# Design review of a minibinder against ElaA

The target was the ElaA protein from Halolactibacillus, possibly a single domain of it. Its binding site combined helix and strand surfaces with several loops, and the binder was a helical minibinder of 70 residues. All structures and binding outcomes here were computed, and none was measured.

Target sequence: MSWHVKTFQDLSPHKWYEIAKLRSDVFIVEQTSAYHEFDDLDQQSLHLYYEDEGKVVSYCRIIPEGYVYSEATISRVIVKKSHRKTGLGKQLLKRAVEVASEADTKSIQIQAEQYLTEFYQGFGFEVISEPYLDCDIYHVDMIRRRKDVSSQTI

Starting binder sequence: NLDEEIDEEATPAQKRYIRRAVDHALEFLDADEETALKIAAEAGFSPKQQELFLAYFRREEREMEEEEQR

Computed backbone of the complex, before any changes:
């Protein structure tokens, strides 16, 4: 079992094909939607994934500062059905935050389904908007702020 | 046939987001049924959409239990 963090350029063609197929299977085929899953952000992103027996079983994309928000962001979050209720989803987000925050020197902003608010709060995210409908589901904007001082307390 | 009844109650886009909420409940929240109902209410689903969500949730739980018992 192993975690991997790769730039787009460091992905082998075979690994990229596997990731792209996994994302297509989840976000296009399973969800029966036709939209542009590939949005030209992958080339500028870090690709975080977990392998089990050589296969990608969890994945997300980390988009650097300045592309979607001033802050870094996380998208395309996947845990394969075979690995549900194993804690892998929490591990994926913990690792994604560690990578995206770069030792707490960078903030992270996300658009979150409202029902995931408590989940993200467990990783240090805080709500920065009122709830709003997006595609018939309530969402909030959330930010995890970088740390400015090592002695700061709440 | 269950899928046909569910299809008649929601648009394709609504079904997509309902299935996605089920996946999040199971993948990230380790939800039981009580937690799943809270999730549906916080997602802004109508009562009929909550029925659809719960039907999908129970089906996925059964499939997971069957796989674990193999």
């Amino acid at each position: 079992m192993s975690w991997h963090v790769k730039t787009f350029q460091d992905l082998s063609p075979h690994k990229w094909y596997e990731i792209a197929k996994l994302r297509s299977d989840v976000f296009i085929v399973e969800q029966t939607s036709a939209y542009h899953e590939f949005d030209d952000l992958d080339q500028q992103s870090l690709h975080l994934y977990y392998e089990d027996e050589g296969k990608v079983v969890s994945y997300c994309r980390i988009i650097p500062e300045g592309y979607v928000y001033s802050e870094a962001t996380i998208s395309r979050v996947i845990v394969k059905k075979s690995h549900r209720k194993t804690g892998l989803g929490k591990q994926l987000l913990k690792r994604a935050v560690e990578v995206a925050s770069e030792a707490d020197t960078k903030s992270i902003q996300i658009q979150a389904e409202q029902y995931l608010t408590e989940f993200y709060q467990g990783f240090g995210f805080e709500v920065i908007s009122e709830p709003y409908l997006d595609c018939d589901i309530y969402h909030v904007d959330m930010i995890r702020r970088r740390k400015d001082v090592s002695s700061q307390t709440i | 046939n269950l899928d046909e009844e569910i299809d008649e109650e929601a648009t394709p886009a609504q079904k997509r987001y309902i299935r996605r909420a089920v996946d999040h409940a199971l993948e990230f929240l380790d939800a039981d049924e009580e937690t799943a109902l809270k999730i549906a209410a916080e997602a802004g689903f109508s009562p009929k959409q909550q029925e659809l969500f719960l039907a999908y949730f129970r089906r996925e739980e059964r499939e997971m239990e069957e796989e674990e018992q193999r």

In the starting model, binder helix 2 lay across the site. One end met target Cys135 and Ile137, the middle faced Glu30, Gln31 and Tyr115, and the other end reached the nonpolar side chains of Val77, Leu116 and Phe119. Helix 3 leaned on target Tyr115, while helix 4 met a basic loop bearing Lys81, Arg84 and Lys85. Each step mutated the binder and was compared with the parent sequence, meaning the best design up to that point.

Step 1. Predicted affinity for the Q14M variant stayed about the same. Binder Gln14, in helix 2, had only grazed target Asp136, and methionine settled against it. A nonpolar side chain has little to offer an acidic group, which may be why the closer contact brought no benefit. The parent sequence was kept.

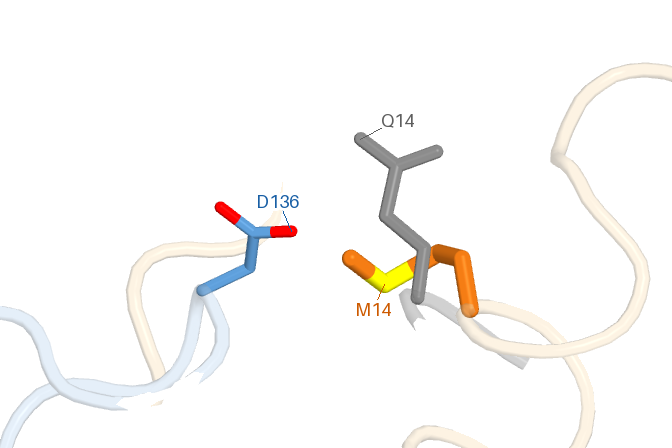
Q14M beside target Asp136, with the old side chain in gray, the new one in orange and target residues in blue. Dashes in these pictures mark polar contacts in a single prediction; the discussion ignores those that don't recur across predictions.

Step 2. Versus the parent sequence, E27M was predicted to bind better. Binder Glu27, in helix 2, had rested against target Val79 and formed a salt bridge with Arg84. Methionine gave up the bridge, stayed in contact with both residues and also reached Val77. Nearby, binder Leu26 gained packing and a backbone hydrogen bond with target Lys85. This valine-lined spot apparently suited a nonpolar chain more than a charged one, even with an arginine alongside. E27M was carried forward.

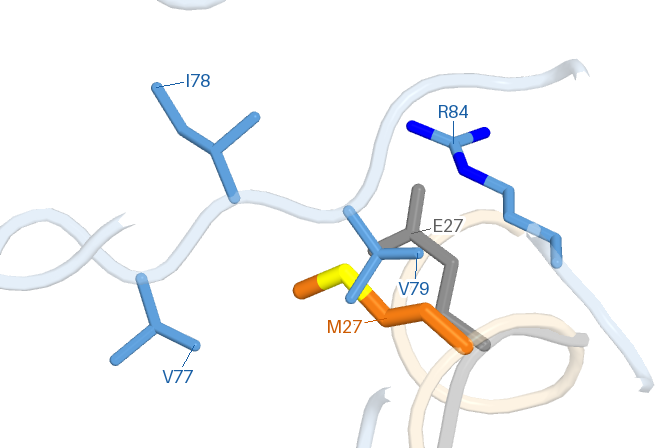
E27M with target Val77, Ile78, Val79 and Arg84.

Step 3. Taken alone, the E60S variant was expected to bind about as tightly as the parent sequence. Binder Glu60, in helix 4, had formed salt bridges with target Lys81 and Arg84, whereas serine made no lasting contact. Those bridges probably contributed little, as is common for charge pairs exposed to water. Glu60 stayed.

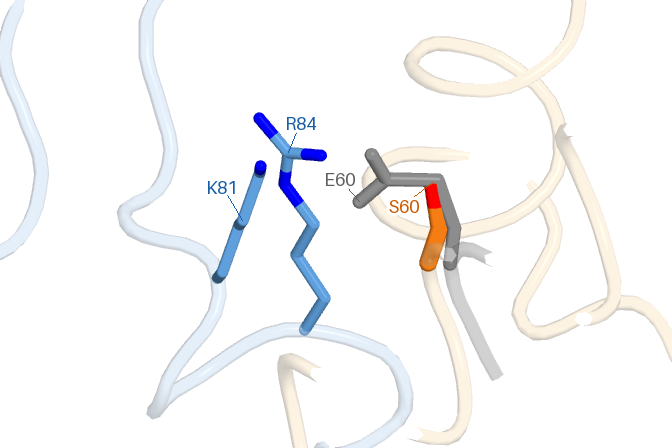
E60S with target Lys81 and Arg84.

Step 4. Predicted affinity for the F28D variant fell sharply. Binder Phe28, in helix 2, had occupied a pocket formed by target Val77, Gly89, Leu93, Leu116 and Phe119. With aspartate there, the binder could not be placed reliably, so no new contacts could be read. The likely cause was the loss of nonpolar packing together with the cost of burying a charge. The mutation was dropped.

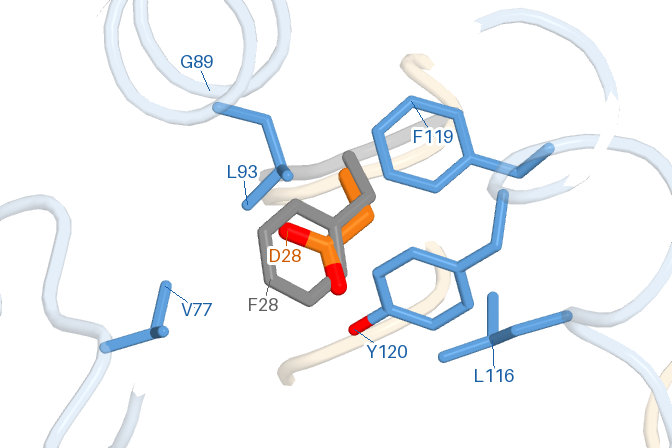
F28D with target Val77, Gly89, Leu93, Leu116, Phe119 and Tyr120.

Step 5. Against the parent sequence, D23S bound better in the prediction. Binder Asp23, in helix 2, had formed a salt bridge with target Arg84, but in the starting model it also lay close to the like charge of Glu30. Serine hydrogen-bonded to Glu30 and sat against Gln31. Binder Arg19 and Arg20 also came to rest on Gln31, although Met27 and Phe28 lost some nonpolar contacts. A small neutral donor plausibly let the helix settle beside an acid that aspartate would repel. D23S joined the parent sequence.

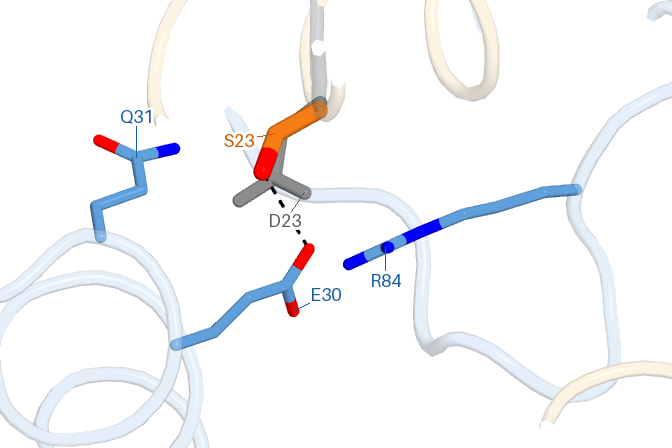
D23S with target Glu30, Gln31 and Arg84.

Step 6. On its own, M27L was expected to bind far less tightly than the parent sequence. Binder Met27 now lay against target Ile78, Val79 and Arg84. Leucine lost Ile78 and Val79, touching Lys81 and Arg84 instead, and the hydrogen bond from binder Ser23 to target Glu30 disappeared. Since both side chains are nonpolar, shape was the likely problem: shorter, branched leucine seemed unable to reach where methionine did. Met27 was retained.

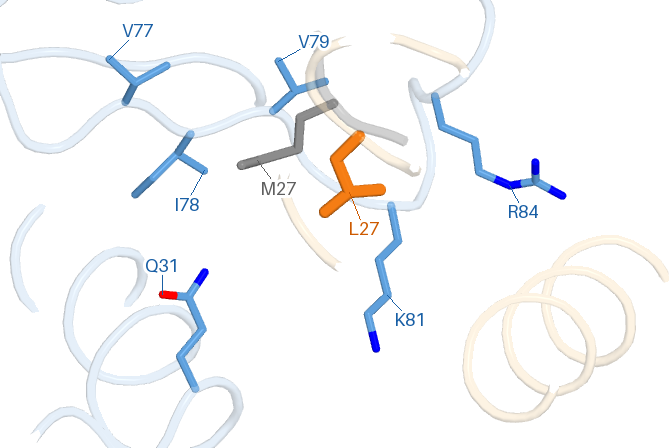
M27L with target Gln31, Val77, Ile78, Val79, Lys81 and Arg84.

Step 7. Predicted affinity for the M27F variant dropped steeply. Phenylalanine kept target Val79 and Arg84, exchanged Ile78 for Val77 and made a backbone hydrogen bond with Gly89. Further along the helix, however, binder Arg20 lost its salt bridge to target Glu113, and Ser23 lost its bond to Glu30. The rigid ring may have fitted only by displacing the helix. Methionine again stayed.

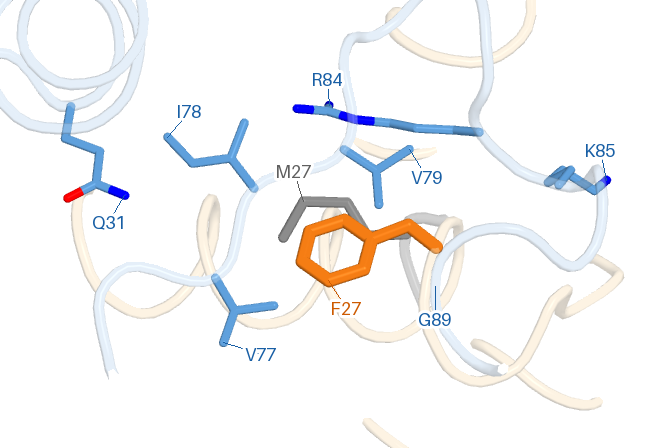
M27F with target Gln31, Val77, Ile78, Val79, Arg84, Lys85 and Gly89.

Step 8. Compared with the parent sequence, R20K was predicted to bind about equally well. Binder Arg20, in helix 2, had lain against target Gln31 and paired with Glu113. Lysine lost that salt bridge but hydrogen-bonded to Gln31 and touched Ile137. The exchanges appeared to cancel, and Arg20 was kept.

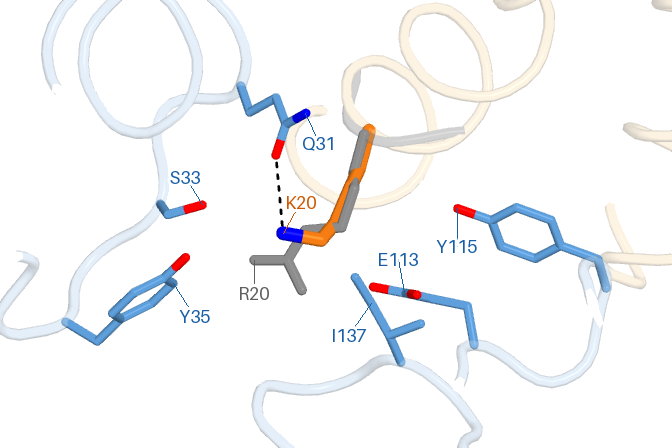
R20K with target Gln31, Ser33, Tyr35, Glu113, Tyr115 and Ile137.

Step 9. By itself, F28M was expected to hold the target about as tightly as the parent sequence. Methionine preserved the contacts of binder Phe28 with target Val77, Leu116 and Phe119, and added Tyr120. The pocket therefore seemed to need nonpolar bulk without requiring an aromatic ring. The parent sequence did not change.

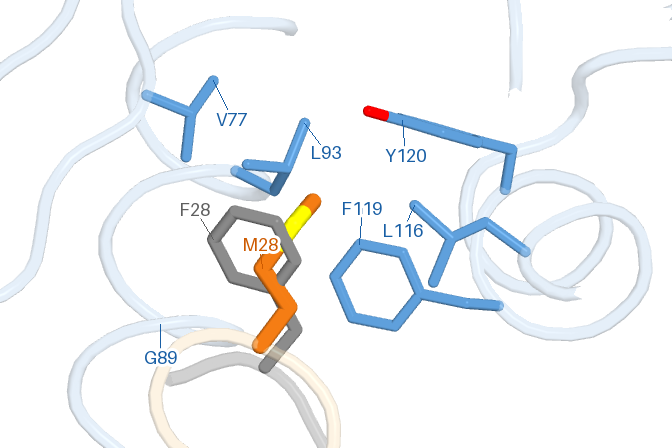
F28M with target Val77, Gly89, Leu93, Leu116, Phe119 and Tyr120.

Step 10. Predicted affinity for the F28W variant went down. Tryptophan touched the same target residues as methionine had, so its own contacts did not explain the decline. Binder Leu26 did come away from target Arg84, suggesting that the larger ring crowded the pocket and disturbed its neighbors. The mutation was not kept.

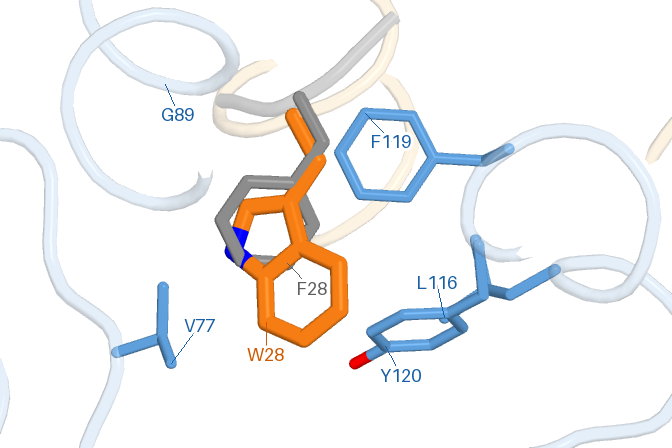
F28W with target Val77, Gly89, Leu116, Phe119 and Tyr120.

Step 11. Versus the parent sequence, F28L + E68R was predicted to bind better. Binder Leu28 remained against target Leu116 and Phe119, though it no longer reached Val77 in this model. In helix 4, Glu68 had made no persistent contact, whereas arginine hydrogen-bonded to the backbone of target Ser82 and Arg84. Its long side chain is well suited to donating to exposed loop carbonyls. Binder Ser23 also gained a hydrogen bond to target Gln31. Neither mutation was tested alone, so the gain belonged to the pair, and both were carried forward.

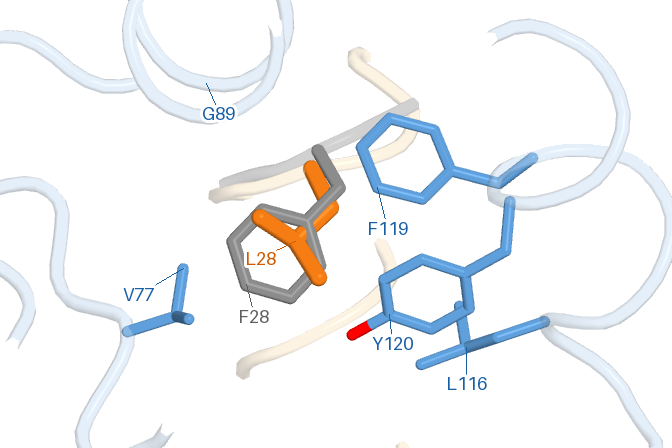
F28L with target Val77, Gly89, Leu116, Phe119 and Tyr120.

Step 12. Taken together, M64R + E67F was expected to bind less tightly than the parent sequence. Both positions lay in helix 4. Binder Arg64 kept methionine's contacts with target Lys81, Arg84 and Lys85, but brought a positive charge close to Lys85. Phe67 still lay against Lys81 and Ser82, without the hydrogen bond that glutamate had made to the Ser82 backbone. Repulsion, the missing bond or both could have been responsible. Neither mutation was kept.

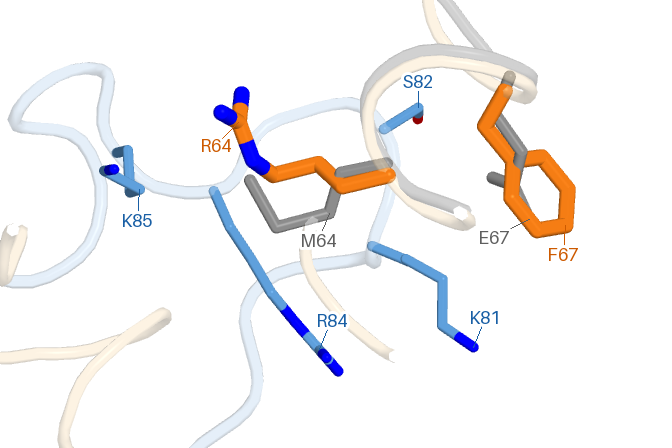
M64R + E67F with target Lys81, Ser82, Arg84 and Lys85.

Step 13. Predicted affinity for the M27Q + M64A variant declined. Binder Gln27 kept methionine's partners and added a hydrogen bond to the backbone of target Val79. Ala64 touched only Lys81, losing Arg84 and Lys85, and binder Leu26 also loosened its hold on that loop. The cost could have come from a polar group in a nonpolar spot or from the shortened side chain at 64. Both methionines stayed.

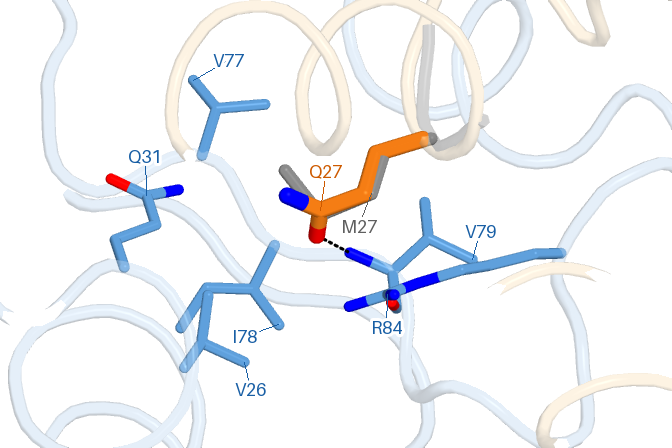
M27Q with target Val26, Gln31, Val77, Ile78, Val79 and Arg84.

Step 14. Against the updated parent sequence, R20K was again predicted to bind about equally well. As before, lysine traded the salt bridge with target Glu113 for a hydrogen bond to Gln31 and contact with Ile137. The repeat supported the view that either basic side chain could serve here. Arg20 remained.

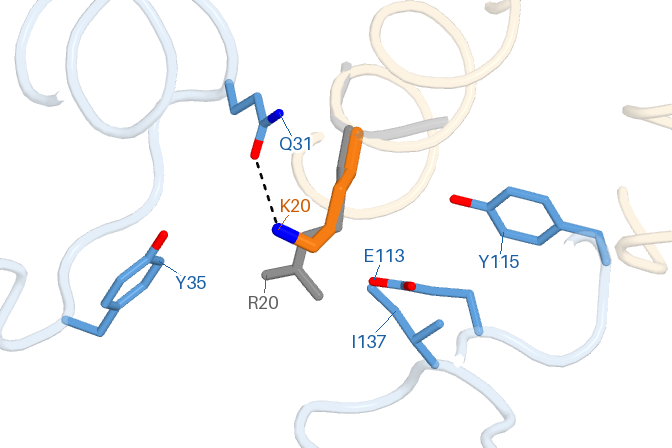
R20K with target Gln31, Tyr35, Glu113, Tyr115 and Ile137.

Step 15. As a pair, R16L + A43N was expected to bind about as tightly as the parent sequence. Binder Arg16, in helix 2, had rested on target Thr32 and Ser33, while leucine turned to Ile137. In helix 3, Asn43 lost the contact that alanine had made with target Tyr115. Either these edge contacts mattered little or a gain offset a loss. The pair was not adopted.

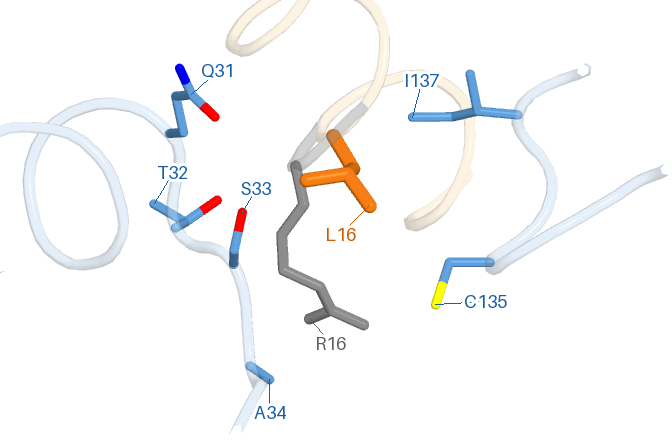
R16L with target Gln31, Thr32, Ser33, Ala34, Cys135 and Ile137.

Step 16. Predicted affinity for the Y17F + H24N variant went up. Both positions lay in helix 2. Binder Tyr17 had touched target Cys135 and Ile137, whereas phenylalanine lay against Tyr115 and Ile137. Asn24 preserved histidine's hydrogen bond to Tyr115 and its packing against Tyr115 and Leu116. Binder Arg16 gained a salt bridge with target Asp136, and Ala13 moved against the same residue. The slightly smaller side chains may have let this part of the helix sit closer, though their separate shares were unknown. Both were carried forward.

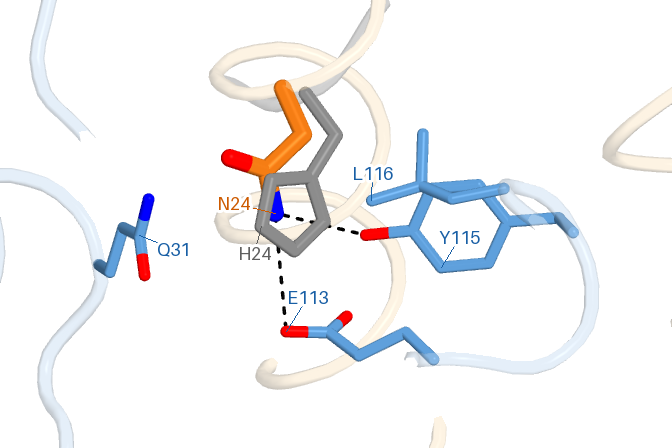
H24N with target Gln31, Glu113, Tyr115 and Leu116.

Step 17. Relative to the parent sequence, E63D was predicted to bind worse. Binder residue 63, in helix 4, formed a salt bridge with target Lys81 as either acid, so the local contact did not explain the result. Farther away, binder Ala13 and Arg16 lost target Asp136, and Phe17 lost Tyr115. Aspartate's shorter reach or weaker preference for helices may have shifted the binder. Glu63 was retained.

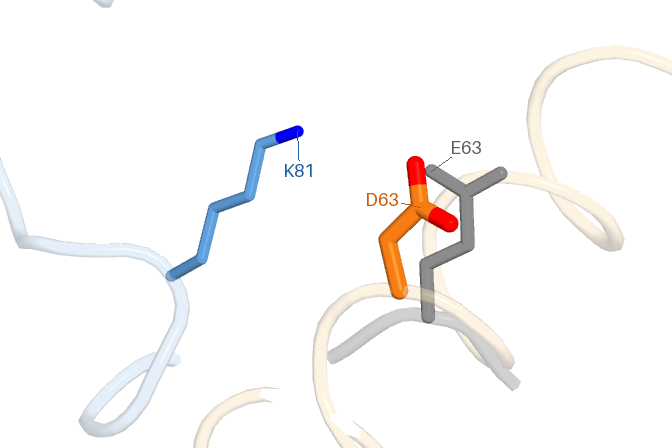
E63D with target Lys81.

The best design was the one from step 16, carrying Y17F + D23S + H24N + E27M + F28L + E68R. It was predicted to bind far better than the starting design, and its interface was modelled with confidence.

Final binder sequence: NLDEEIDEEATPAQKRFIRRAVSNALMLLDADEETALKIAAEAGFSPKQQELFLAYFRREEREMEEERQR

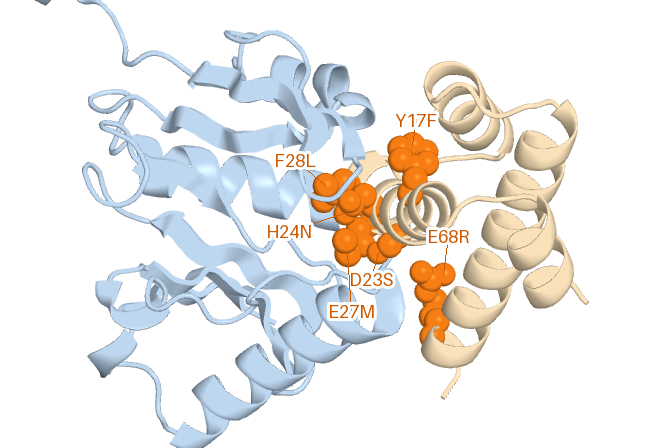
The final complex, with the target in pale blue, the binder in pale orange and the side chains that differ from the start as orange spheres.

Overall, the predictions favored a nonpolar core at binder positions 27 and 28. Position 27 did best with flexible, unbranched methionine against target Val26, Ile78, Val79 and Arg84, while glutamate did worse and leucine and phenylalanine far worse. Position 28, facing target Val77, Leu116 and Phe119, accepted phenylalanine, methionine or, alongside Arg68, leucine. Tryptophan and especially aspartate were residues to avoid there. Around this core, the models favored a small neutral donor at 23 beside target Glu30 and Gln31, and the combination of Phe17 and Asn24 against target Tyr115. Either arginine or lysine served at 20.

Along the target's basic loop, the favored helix 4 had Glu63 rather than aspartate, Met64 against the side chains, and Glu67 and Arg68 near the backbone. Arginine or alanine at 64 warranted caution, although each was tested only with another mutation. Salt bridges alone were a poor guide, since removing those at 20 and 60 changed little, and replacing those at 23 and 27 with better-matched contacts raised predicted affinity.